Interviewer: The target is the DNA specificity domain-containing protein of a type I restriction-modification system, from an unclassified Nitrospira, possibly just one domain of it. The binder is a nanobody.
Target: MSDSNLLVEPLPTGWENFWFHDVCDRVKDSYQPVNRGSTPYIGLEHLVQGFPAFVGRGAESEIRSSKTAFKVGDILFGKLRPYLREGAQADFDGISSTDILVFRAAQRCESNFLKYLIHSDEFIDHAKSTTSGVQHPRTFWPSLRKFQLSLPPRPEQKKIAHVLSTVQRAI
Starting nanobody: QVQLQESGGGLVQPGGSLRLSCAASGSTSNLYGMGWYRQAPGKQRELVAAITSFGDANYADSVKGRFTISRDNAKNTVYLQMNSLKPEDTAVYYCTAGLLFSAKQYWGQGTQVTVSS

Modelled complex:
Amino acid sequence: MSDSNLLVEPLPTGWENFWFHDVCDRVKDSYQPVNRGSTPYIGLEHLVQGFPAFVGRGAESEIRSSKTAFKVGDILFGKLRPYLREGAQADFDGISSTDILVFRAAQRCESNFLKYLIHSDEFIDHAKSTTSGVQHPRTFWPSLRKFQLSLPPRPEQKKIAHVLSTVQRAI
Amino acid sequence: QVQLQESGGGLVQPGGSLRLSCAASGSTSNLYGMGWYRQAPGKQRELVAAITSFGDANYADSVKGRFTISRDNAKNTVYLQMNSLKPEDTAVYYCTAGLLFSAKQYWGQGTQVTVSS
Repeated sequence: MSDSNLLVEPLPTGWENFWFHDVCDRVKDSYQPVNRGSTPYIGLEHLVQGFPAFVGRGAESEIRSSKTAFKVGDILFGKLRPYLREGAQADFDGISSTDILVFRAAQRCESNFLKYLIHSDEFIDHAKSTTSGVQHPRTFWPSLRKFQLSLPPRPEQKKIAHVLSTVQRAI
Repeated sequence: QVQLQESGGGLVQPGGSLRLSCAASGSTSNLYGMGWYRQAPGKQRELVAAITSFGDANYADSVKGRFTISRDNAKNTVYLQMNSLKPEDTAVYYCTAGLLFSAKQYWGQGTQVTVSS
């Protein structure tokens, strides 16, 4: 049997198939730290493993090299050792480690939905399968952008994200 | 990794009723949508009914008012109650299911429904 069934609408009705690069952009905004700057900093050490939350943050004054700038709503994803499931949605503007990829939801995708998407087994399995390196396995945007998913309309995305946030609080 | 097993098909007279069941097994933790498609000989496969884990159902126009989809989330099982059956409902009925965050759609082997006097 061929995979021609992928030509029919996904179940449930109204869901459409997309590439990951259709639902978000990789943010490449560069920022050079300045002496005595106060911009918040997120490194891998600040991401909770397996849960879309932060456990703290650093400051620009501790950092010398160029970093990626992110904005409220952006999704920060640790590309090193993807099996650690490090990712969170920013609730502040800041700068991030070079080992963090920053995704900004496109118009068709709710950012609250995107944060759960990147923690899904399907996304993490894709990220793991696309790593290079033995001790420091890293995935990369050129591979992640090719992840295939089905995406519901935005109202349903909000409903799903709300349910998932409720389950996470109960755990 | 999801397996779907249909049951309940058969031969029925016009105006009769039939109930289809489909149980999902395997990696079902993110199971979200379930539903039924049908294919008559020489025709394209068409949606009959679908239901989400929230219980939101939708139907093809040709079956509204006659067919009811329902779901038992605890058993990962979807049901299609087919009333007032017509010869035009004769087809192979396929169960289908989808997971959250996946483009993959799973299909059962199909069950024959024949409406004939």
What does such a protein do, and where does the nanobody sit?

Designer: Specificity subunits let restriction-modification enzymes recognize particular DNA sequences. The starting nanobody is modelled covering W15, a helix from F113 to E122, a strand at Q148 to S150, and a helix from E156 to L164. The site is mostly greasy, with charges at E122, E156 and K159. Residues are numbered sequentially along each chain, not by an antibody scheme.

Interviewer: How is each mutation judged?

Designer: By computation alone: the structures are modelled, and so is the verdict on whether binding rises, falls or holds. Nothing here is measured. Each round mutates the reference, meaning the best design so far.

Interviewer: The first round combines Y32T, F54Y, A97G and G98N. Is this variant predicted to bind the target better or worse than the reference?

Designer: In the reference, Y32 in CDR1 packs on W15, E156 and I160 and hydrogen-bonds to E156. F54 in CDR2 packs on K159, I160 and V163. A97 and G98, in CDR3, have no steady target contact. The prediction is worse, so the reference stays. The new side chains can't be placed reliably. Threonine's small size, with no ring to cover W15, may be part of the cost, but four mutations moved together.

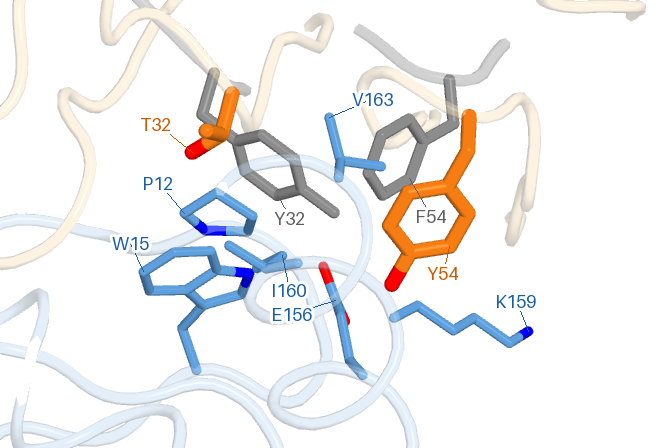
Y32T and F54Y near target residues P12, W15, E156, K159, I160 and V163, with old side chains gray, new ones orange and the target blue. Throughout, dashed lines are the polar contacts of just the one model drawn; the text goes by what most predictions agree on, which may be fewer bonds.

Interviewer: Next, T52N with Q105R. Would that be predicted to give a better binder than the reference?

Designer: T52 in CDR2 only grazes E156, and Q105 in CDR3 only grazes P10 and L11. Yes, a better binder is predicted, and both mutations carry forward. N52 now hydrogen-bonds to E156. R105 packs on E9 and its side chain hydrogen-bonds to the backbone of P10. Arginine's positive charge plausibly suits acidic E9, though the two mutations aren't separated.

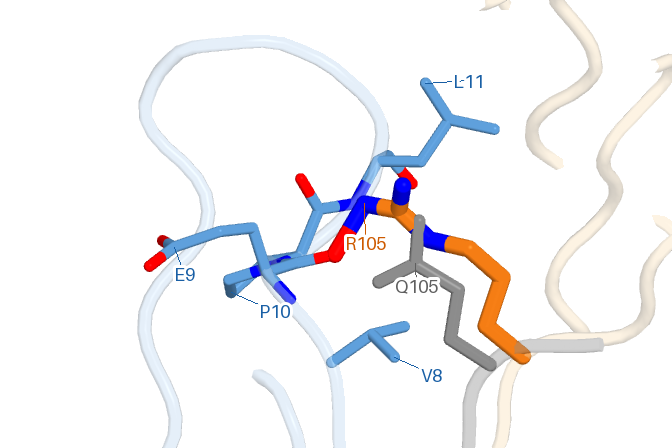
Q105R beside target residues V8, E9, P10 and L11.

Interviewer: F54L and S102T. Does the pair improve the predicted affinity for the target?

Designer: F54 packs on K159, I160 and V163. S102 in CDR3 packs on E122, and its backbone hydrogen-bonds to S150. No, affinity is predicted to drop sharply, and the reference stays. The model gives no trustworthy new contacts, and nothing in the old ones explains so large a loss from two modest swaps.

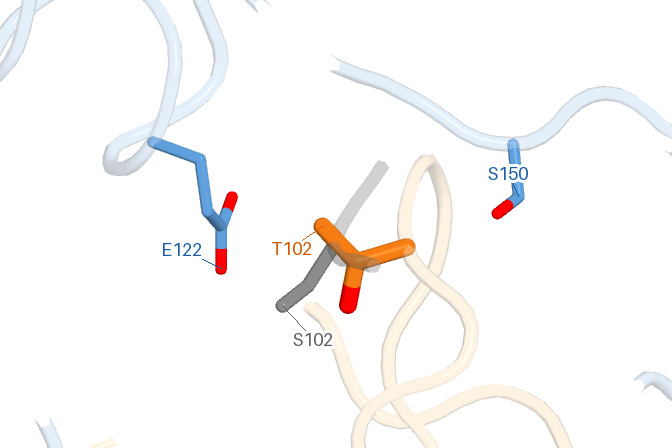
S102T beside target residues E122 and S150.

Interviewer: N58D with F101Y: a predicted improvement or a regression?

Designer: N58 in CDR2 hydrogen-bonds to T13. F101 in CDR3 sits among F113, Y116, L117, S120 and L164. A regression is predicted, a plain one, and the reference is unchanged. The new placement is uncertain. Aspartate may not keep the bond to T13, but the blame can't be divided.

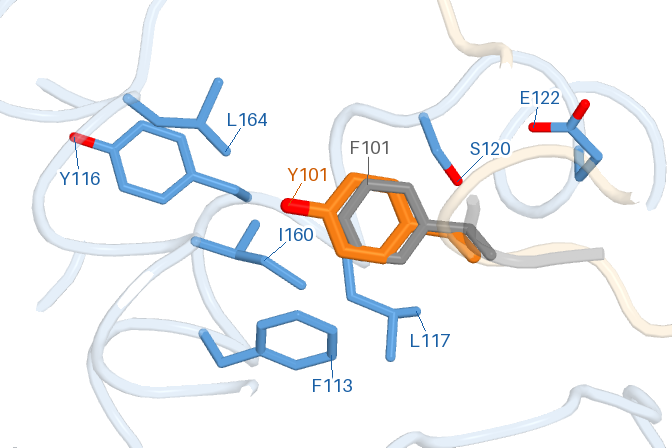
F101Y among target residues F113, Y116, L117, S120, E122, I160 and L164.

Interviewer: N52H, again with F101Y. Is this expected to strengthen the hold on the target?

Designer: N52 hydrogen-bonds to E156, and F101 fills the pocket just described. No, binding is predicted to get much weaker, so the reference holds. Neither new residue has a dependable position. Histidine is bulkier than asparagine and may not preserve the bond to E156.

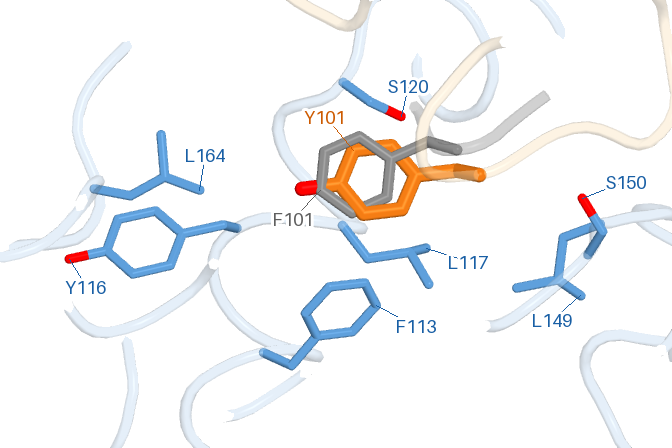
F101Y with target residues F113, Y116, L117, S120, L149, S150 and L164.

Interviewer: F54I and R105G. Is the variant predicted to gain or lose affinity?

Designer: F54 covers K159, I160 and V163, while R105 packs on E9 and bonds to the backbone of P10. It loses affinity, by a wide margin in the prediction, and the reference remains. No reliable contacts replace the old ones. Glycine has no side chain with which to answer E9's charge, a likely part of the loss.

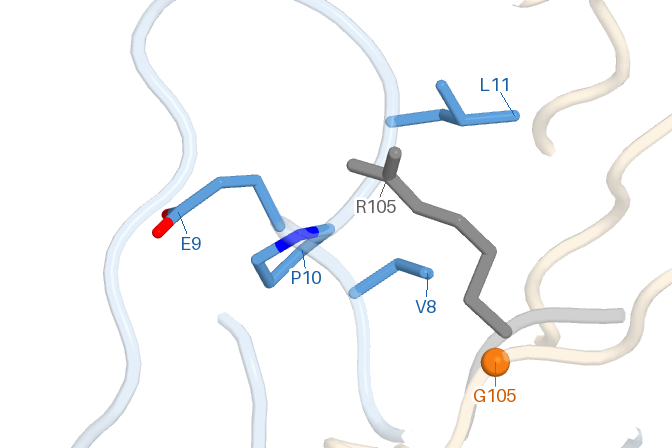
R105G beside target residues V8, E9, P10 and L11.

Interviewer: G98Q with L100F. By prediction, better or worse than the reference?

Designer: G98 has no steady contact. L100 in CDR3 packs on W15 and I160. Much worse, according to the prediction, and the reference stands. The modelled pose is too uncertain to read. Phenylalanine is still greasy but larger than leucine, so crowding is a possible reason.

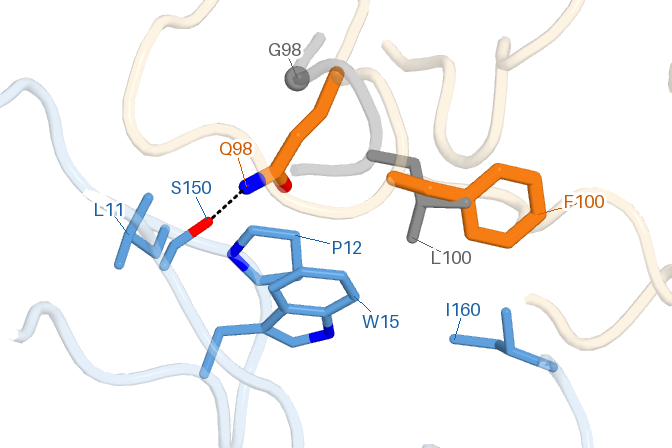
L100F and G98Q near target residues L11, P12, W15, S150 and I160.

Interviewer: M34P and F101P. Would a better binder be expected from that?

Designer: M34 in CDR1 lightly meets L11, and F101 packs on F113, Y116, L117, S120 and L164. No, a far worse binder is predicted, and the reference is kept. The variant has no settled pose. Proline lacks the aromatic ring that F101 places in that pocket, which probably matters.

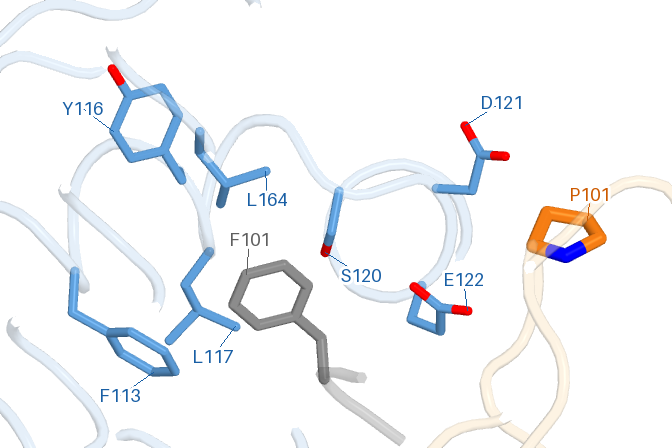
F101P, laid onto the earlier design's pose, near target residues F113, Y116, L117, S120, D121, E122 and L164.

Interviewer: D56G and N58Y. Does the predicted affinity improve?

Designer: D56 in CDR2 forms a salt bridge with K159, and N58 hydrogen-bonds to T13. No, affinity is predicted to fall heavily, leaving the reference in place. Where the new residues go is unclear. Glycine can't form a side-chain salt bridge, so K159 probably loses its partner.

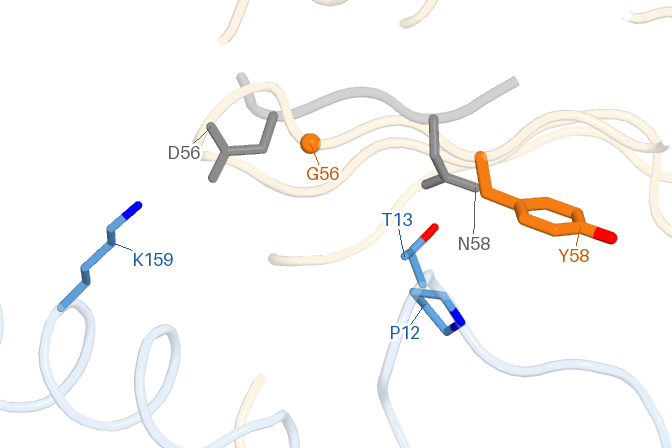
N58Y and D56G near target residues P12, T13 and K159.

Interviewer: F54K with L100K: predicted improvement or regression?

Designer: F54 packs on K159, I160 and V163; L100 packs on W15 and I160. A regression, and a large one as modelled, so the reference doesn't move. The lysines have no dependable contacts. Putting positive charge against a greasy surface that already holds K159 is a likely problem.

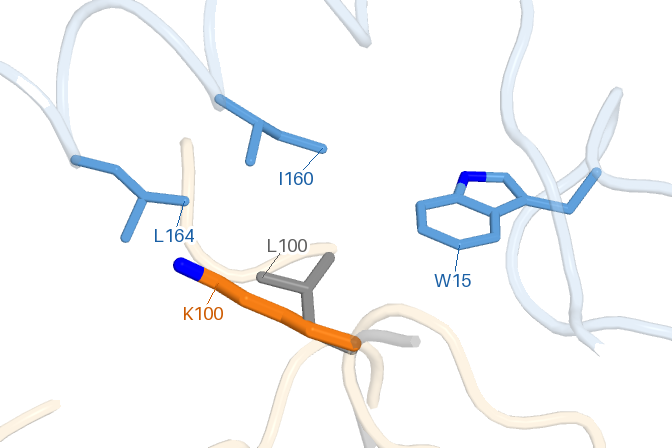
L100K, laid onto the earlier design's pose, near target residues W15, I160 and L164.

Interviewer: D56Y and N58S. Is binding predicted to strengthen?

Designer: D56 pairs with K159 through a salt bridge, and N58 hydrogen-bonds to T13. No, much weaker binding is predicted, and the reference persists. The model doesn't settle on new contacts. Tyrosine carries no negative charge to offer K159, a plausible cause, although N58S changed too.

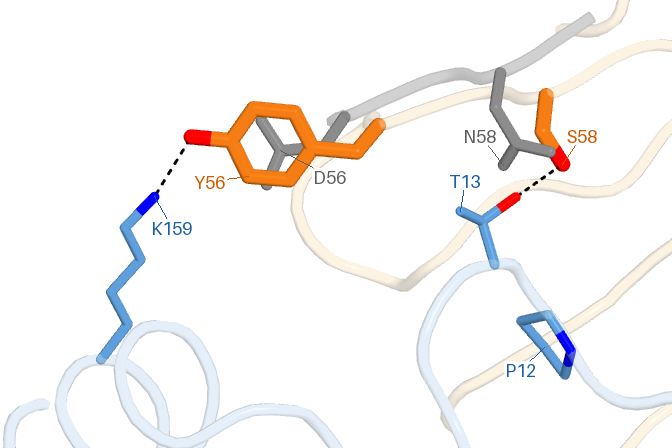
N58S and D56Y near target residues P12, T13 and K159.

Interviewer: Four together: Y32L, G35H, N52T and A103E. A predicted gain or loss of affinity?

Designer: Y32 packs on P12, W15, E156 and I160 and hydrogen-bonds to E156. N52 also bonds to E156, A103 in CDR3 packs on L149, and G35 in CDR1 barely meets L11. The prediction is a large loss, and the reference stays. No new contact can be trusted. Leucine can't replace tyrosine's hydrogen bond to E156, but that is only one possible contributor.

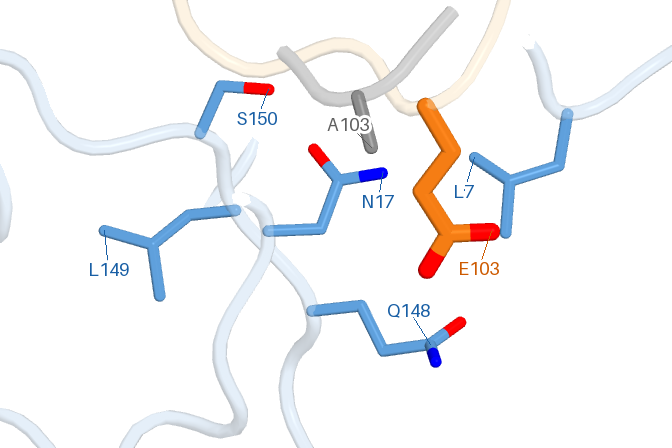
A103E, laid onto the earlier design's pose, near target residues L7, N17, Q148, L149 and S150.

Interviewer: F54Q and R105K. Better or worse, by prediction?

Designer: F54 lies over K159, I160 and V163, and R105 packs on E9 and bonds to the backbone of P10. Far worse, by prediction, with the reference unchanged. The new side chains aren't confidently placed. Lysine keeps the positive charge, so charge loss at 105 isn't the explanation; polar glutamine is perhaps a poor substitute against I160 and V163.

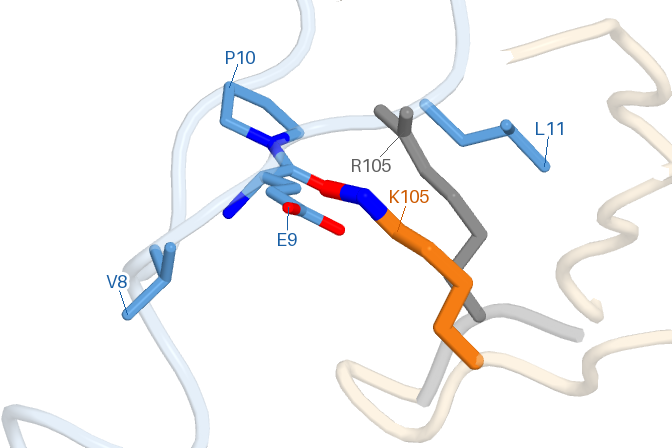
R105K beside target residues V8, E9, P10 and L11.

Interviewer: Y32H, G35R, D56N and Y106K. Is a better binder than the reference predicted?

Designer: Y32 packs on P12, W15, E156 and I160 and bonds to E156. D56 has its salt bridge with K159, G35 just reaches L11, and Y106 in CDR3 has no steady contact. No, a much worse binder is expected, and the reference remains. The new contacts are unresolved. Asparagine is neutral, so losing the charge pairing with K159 may contribute.

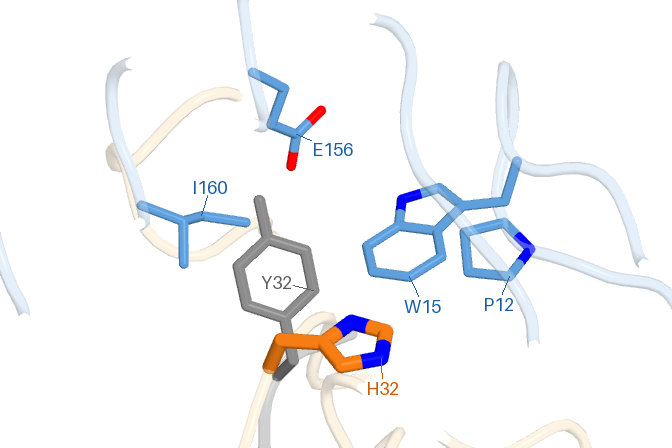
Y32H near target residues P12, W15, E156 and I160.

Interviewer: F54L with R105Q. Does the predicted affinity go up?

Designer: F54 packs on K159, I160 and V163; R105 packs on E9 and bonds to the backbone of P10. No, affinity is predicted to drop by a lot, so the reference is retained. The model commits to no replacement contacts. Neutral glutamine gives up the charge attraction to E9, a likely share of the loss.

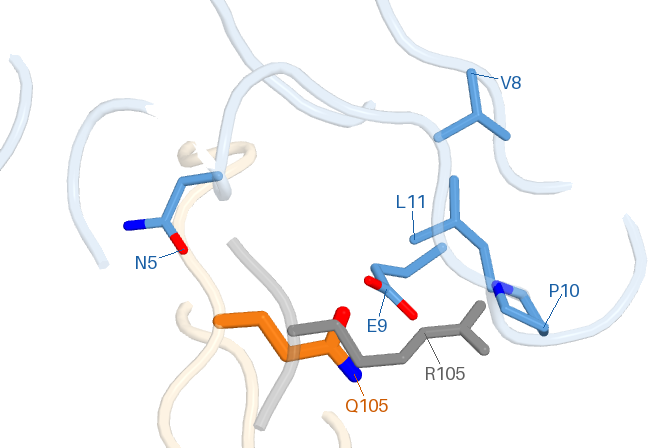
R105Q near target residues N5, V8, E9, P10 and L11.

Interviewer: N30D, F54L, N58D and G98L. Predicted improvement or regression?

Designer: N30 in CDR1 touches E122 lightly. F54 covers K159, I160 and V163, N58 bonds to T13, and G98 touches nothing steadily. An improvement is predicted, and all four carry forward. The pose shifts. D30 packs on S120 and bonds to the backbone of D121, despite the like charge nearby, and S29 also bonds to D121. L98 packs on P12 and W15. L54 keeps only K159, and D58 has no steady contact. N52's bond to E156, D56's salt bridge and F101's contact with L164 disappear. Greasy L98 against W15 may help offset those losses, but no mutation is isolated.

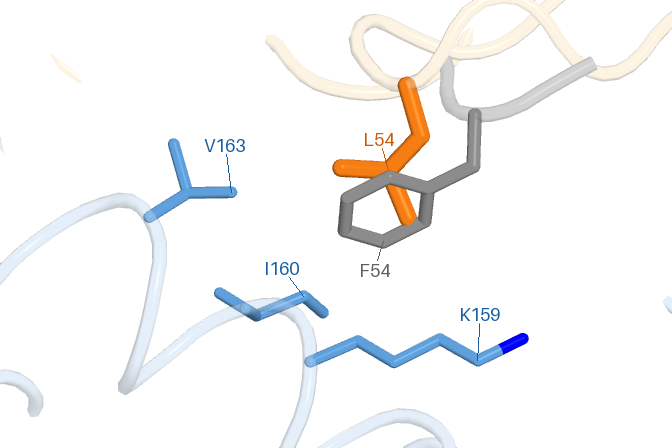
F54L near target residues K159, I160 and V163.

Interviewer: F101Y and S102T, now on that shifted reference. Is the binder predicted to hold on more strongly?

Designer: F101 packs on F113, Y116, L117 and S120. S102 packs on E122 and has backbone hydrogen bonds with S150. Yes, much stronger binding is predicted, and both carry forward. Y101 keeps its four packing partners and gains a backbone-to-backbone bond with S150. T102 packs on E122 and F147. The pose shifts again: Y37 bonds to the backbone of L7, R45 forms a salt bridge with E9, and L47 packs on L7, while A103 leaves Q148 and L149. Tyrosine preserves the aromatic ring, which probably helps it fit, yet both mutations sat in losing pairs earlier, so the setting seems to matter.

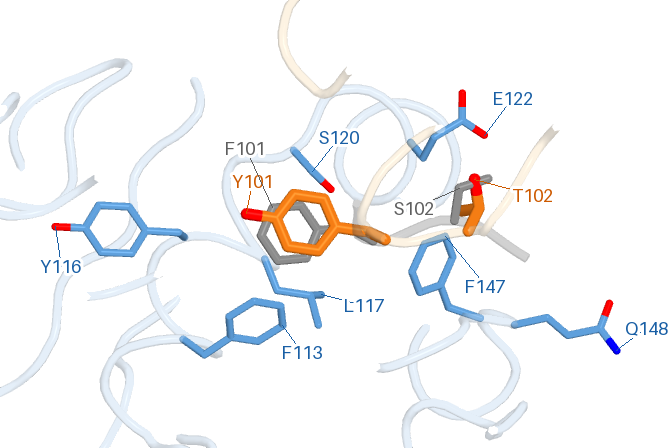
F101Y and S102T near target residues F113, Y116, L117, S120, E122, F147 and Q148.

Interviewer: L31I and S53M. A predicted gain or loss?

Designer: L31 in CDR1 and S53 in CDR2 have no steady target contacts. A gain in affinity is predicted, and both carry forward. M53 packs on I160, V163 and L164, while I31 still touches nothing steadily. Y32 also reaches L7, and L54 reaches E156. Methionine's long, greasy side chain suits that patch, making it the likelier contributor, though not a proven one.

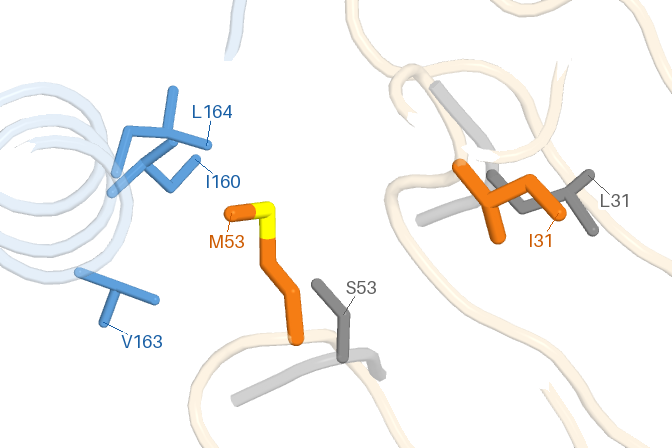
S53M and L31I near target residues I160, V163 and L164.

Interviewer: Which design stands as the overall best?

Designer: The one from that round, predicted to bind far better than the start, with a confidently modelled interface. It carries N30D, L31I, T52N, S53M, F54L, N58D, G98L, F101Y, S102T and Q105R.
Final nanobody: QVQLQESGGGLVQPGGSLRLSCAASGSTSDIYGMGWYRQAPGKQRELVAAINMLGDADYADSVKGRFTISRDNAKNTVYLQMNSLKPEDTAVYYCTALLLYTAKRYWGQGTQVTVSS

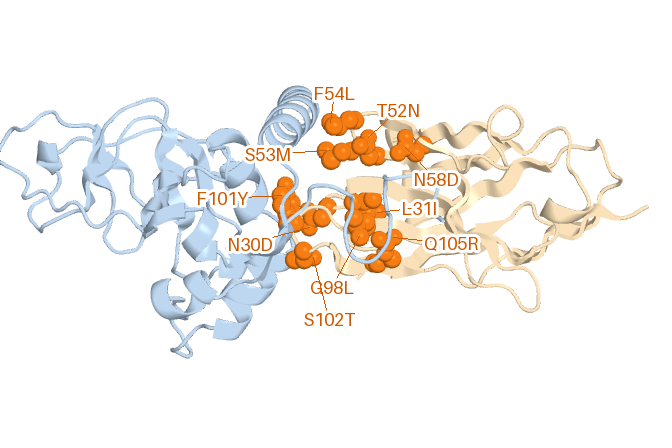
The whole final complex, target pale blue and nanobody pale orange, with side chains that differ from the start shown as orange spheres.

Interviewer: So what does this target want from a binder?

Designer: The predictions favor an aromatic ring at 101, among F113, Y116 and L117: phenylalanine serves the early pose, tyrosine the later one. They favor tyrosine at 32, for W15, I160 and the bond to E156; threonine, leucine and histidine all sit in losing combinations. Leucine suits 100, where phenylalanine and lysine fare badly in pairs.

Greasy side chains also look useful at 98, against P12 and W15, and at 53, against I160, V163 and L164. Position 54 depends on its setting: leucine loses twice in the early pose but belongs to the winning group that shifts it.

Interviewer: And the polar positions?

Designer: Arginine is favored at 105, near E9; glycine, lysine and glutamine all lose there, though always alongside a change at 54. In the final model, D30 bonds to the backbone of D121 and D58 to that of N5, but D58 also appears in an early loss. D56 matters less clearly: replacing it accompanies losses early on, yet its salt bridge is absent from the final interface.

What to avoid, as the predictions have it, is lysine against the greasy surface, loss of the ring at 101, and trust in a single mutation's verdict once the pose has moved. Most of these mutations were judged in company, so the lessons are leanings, not rules.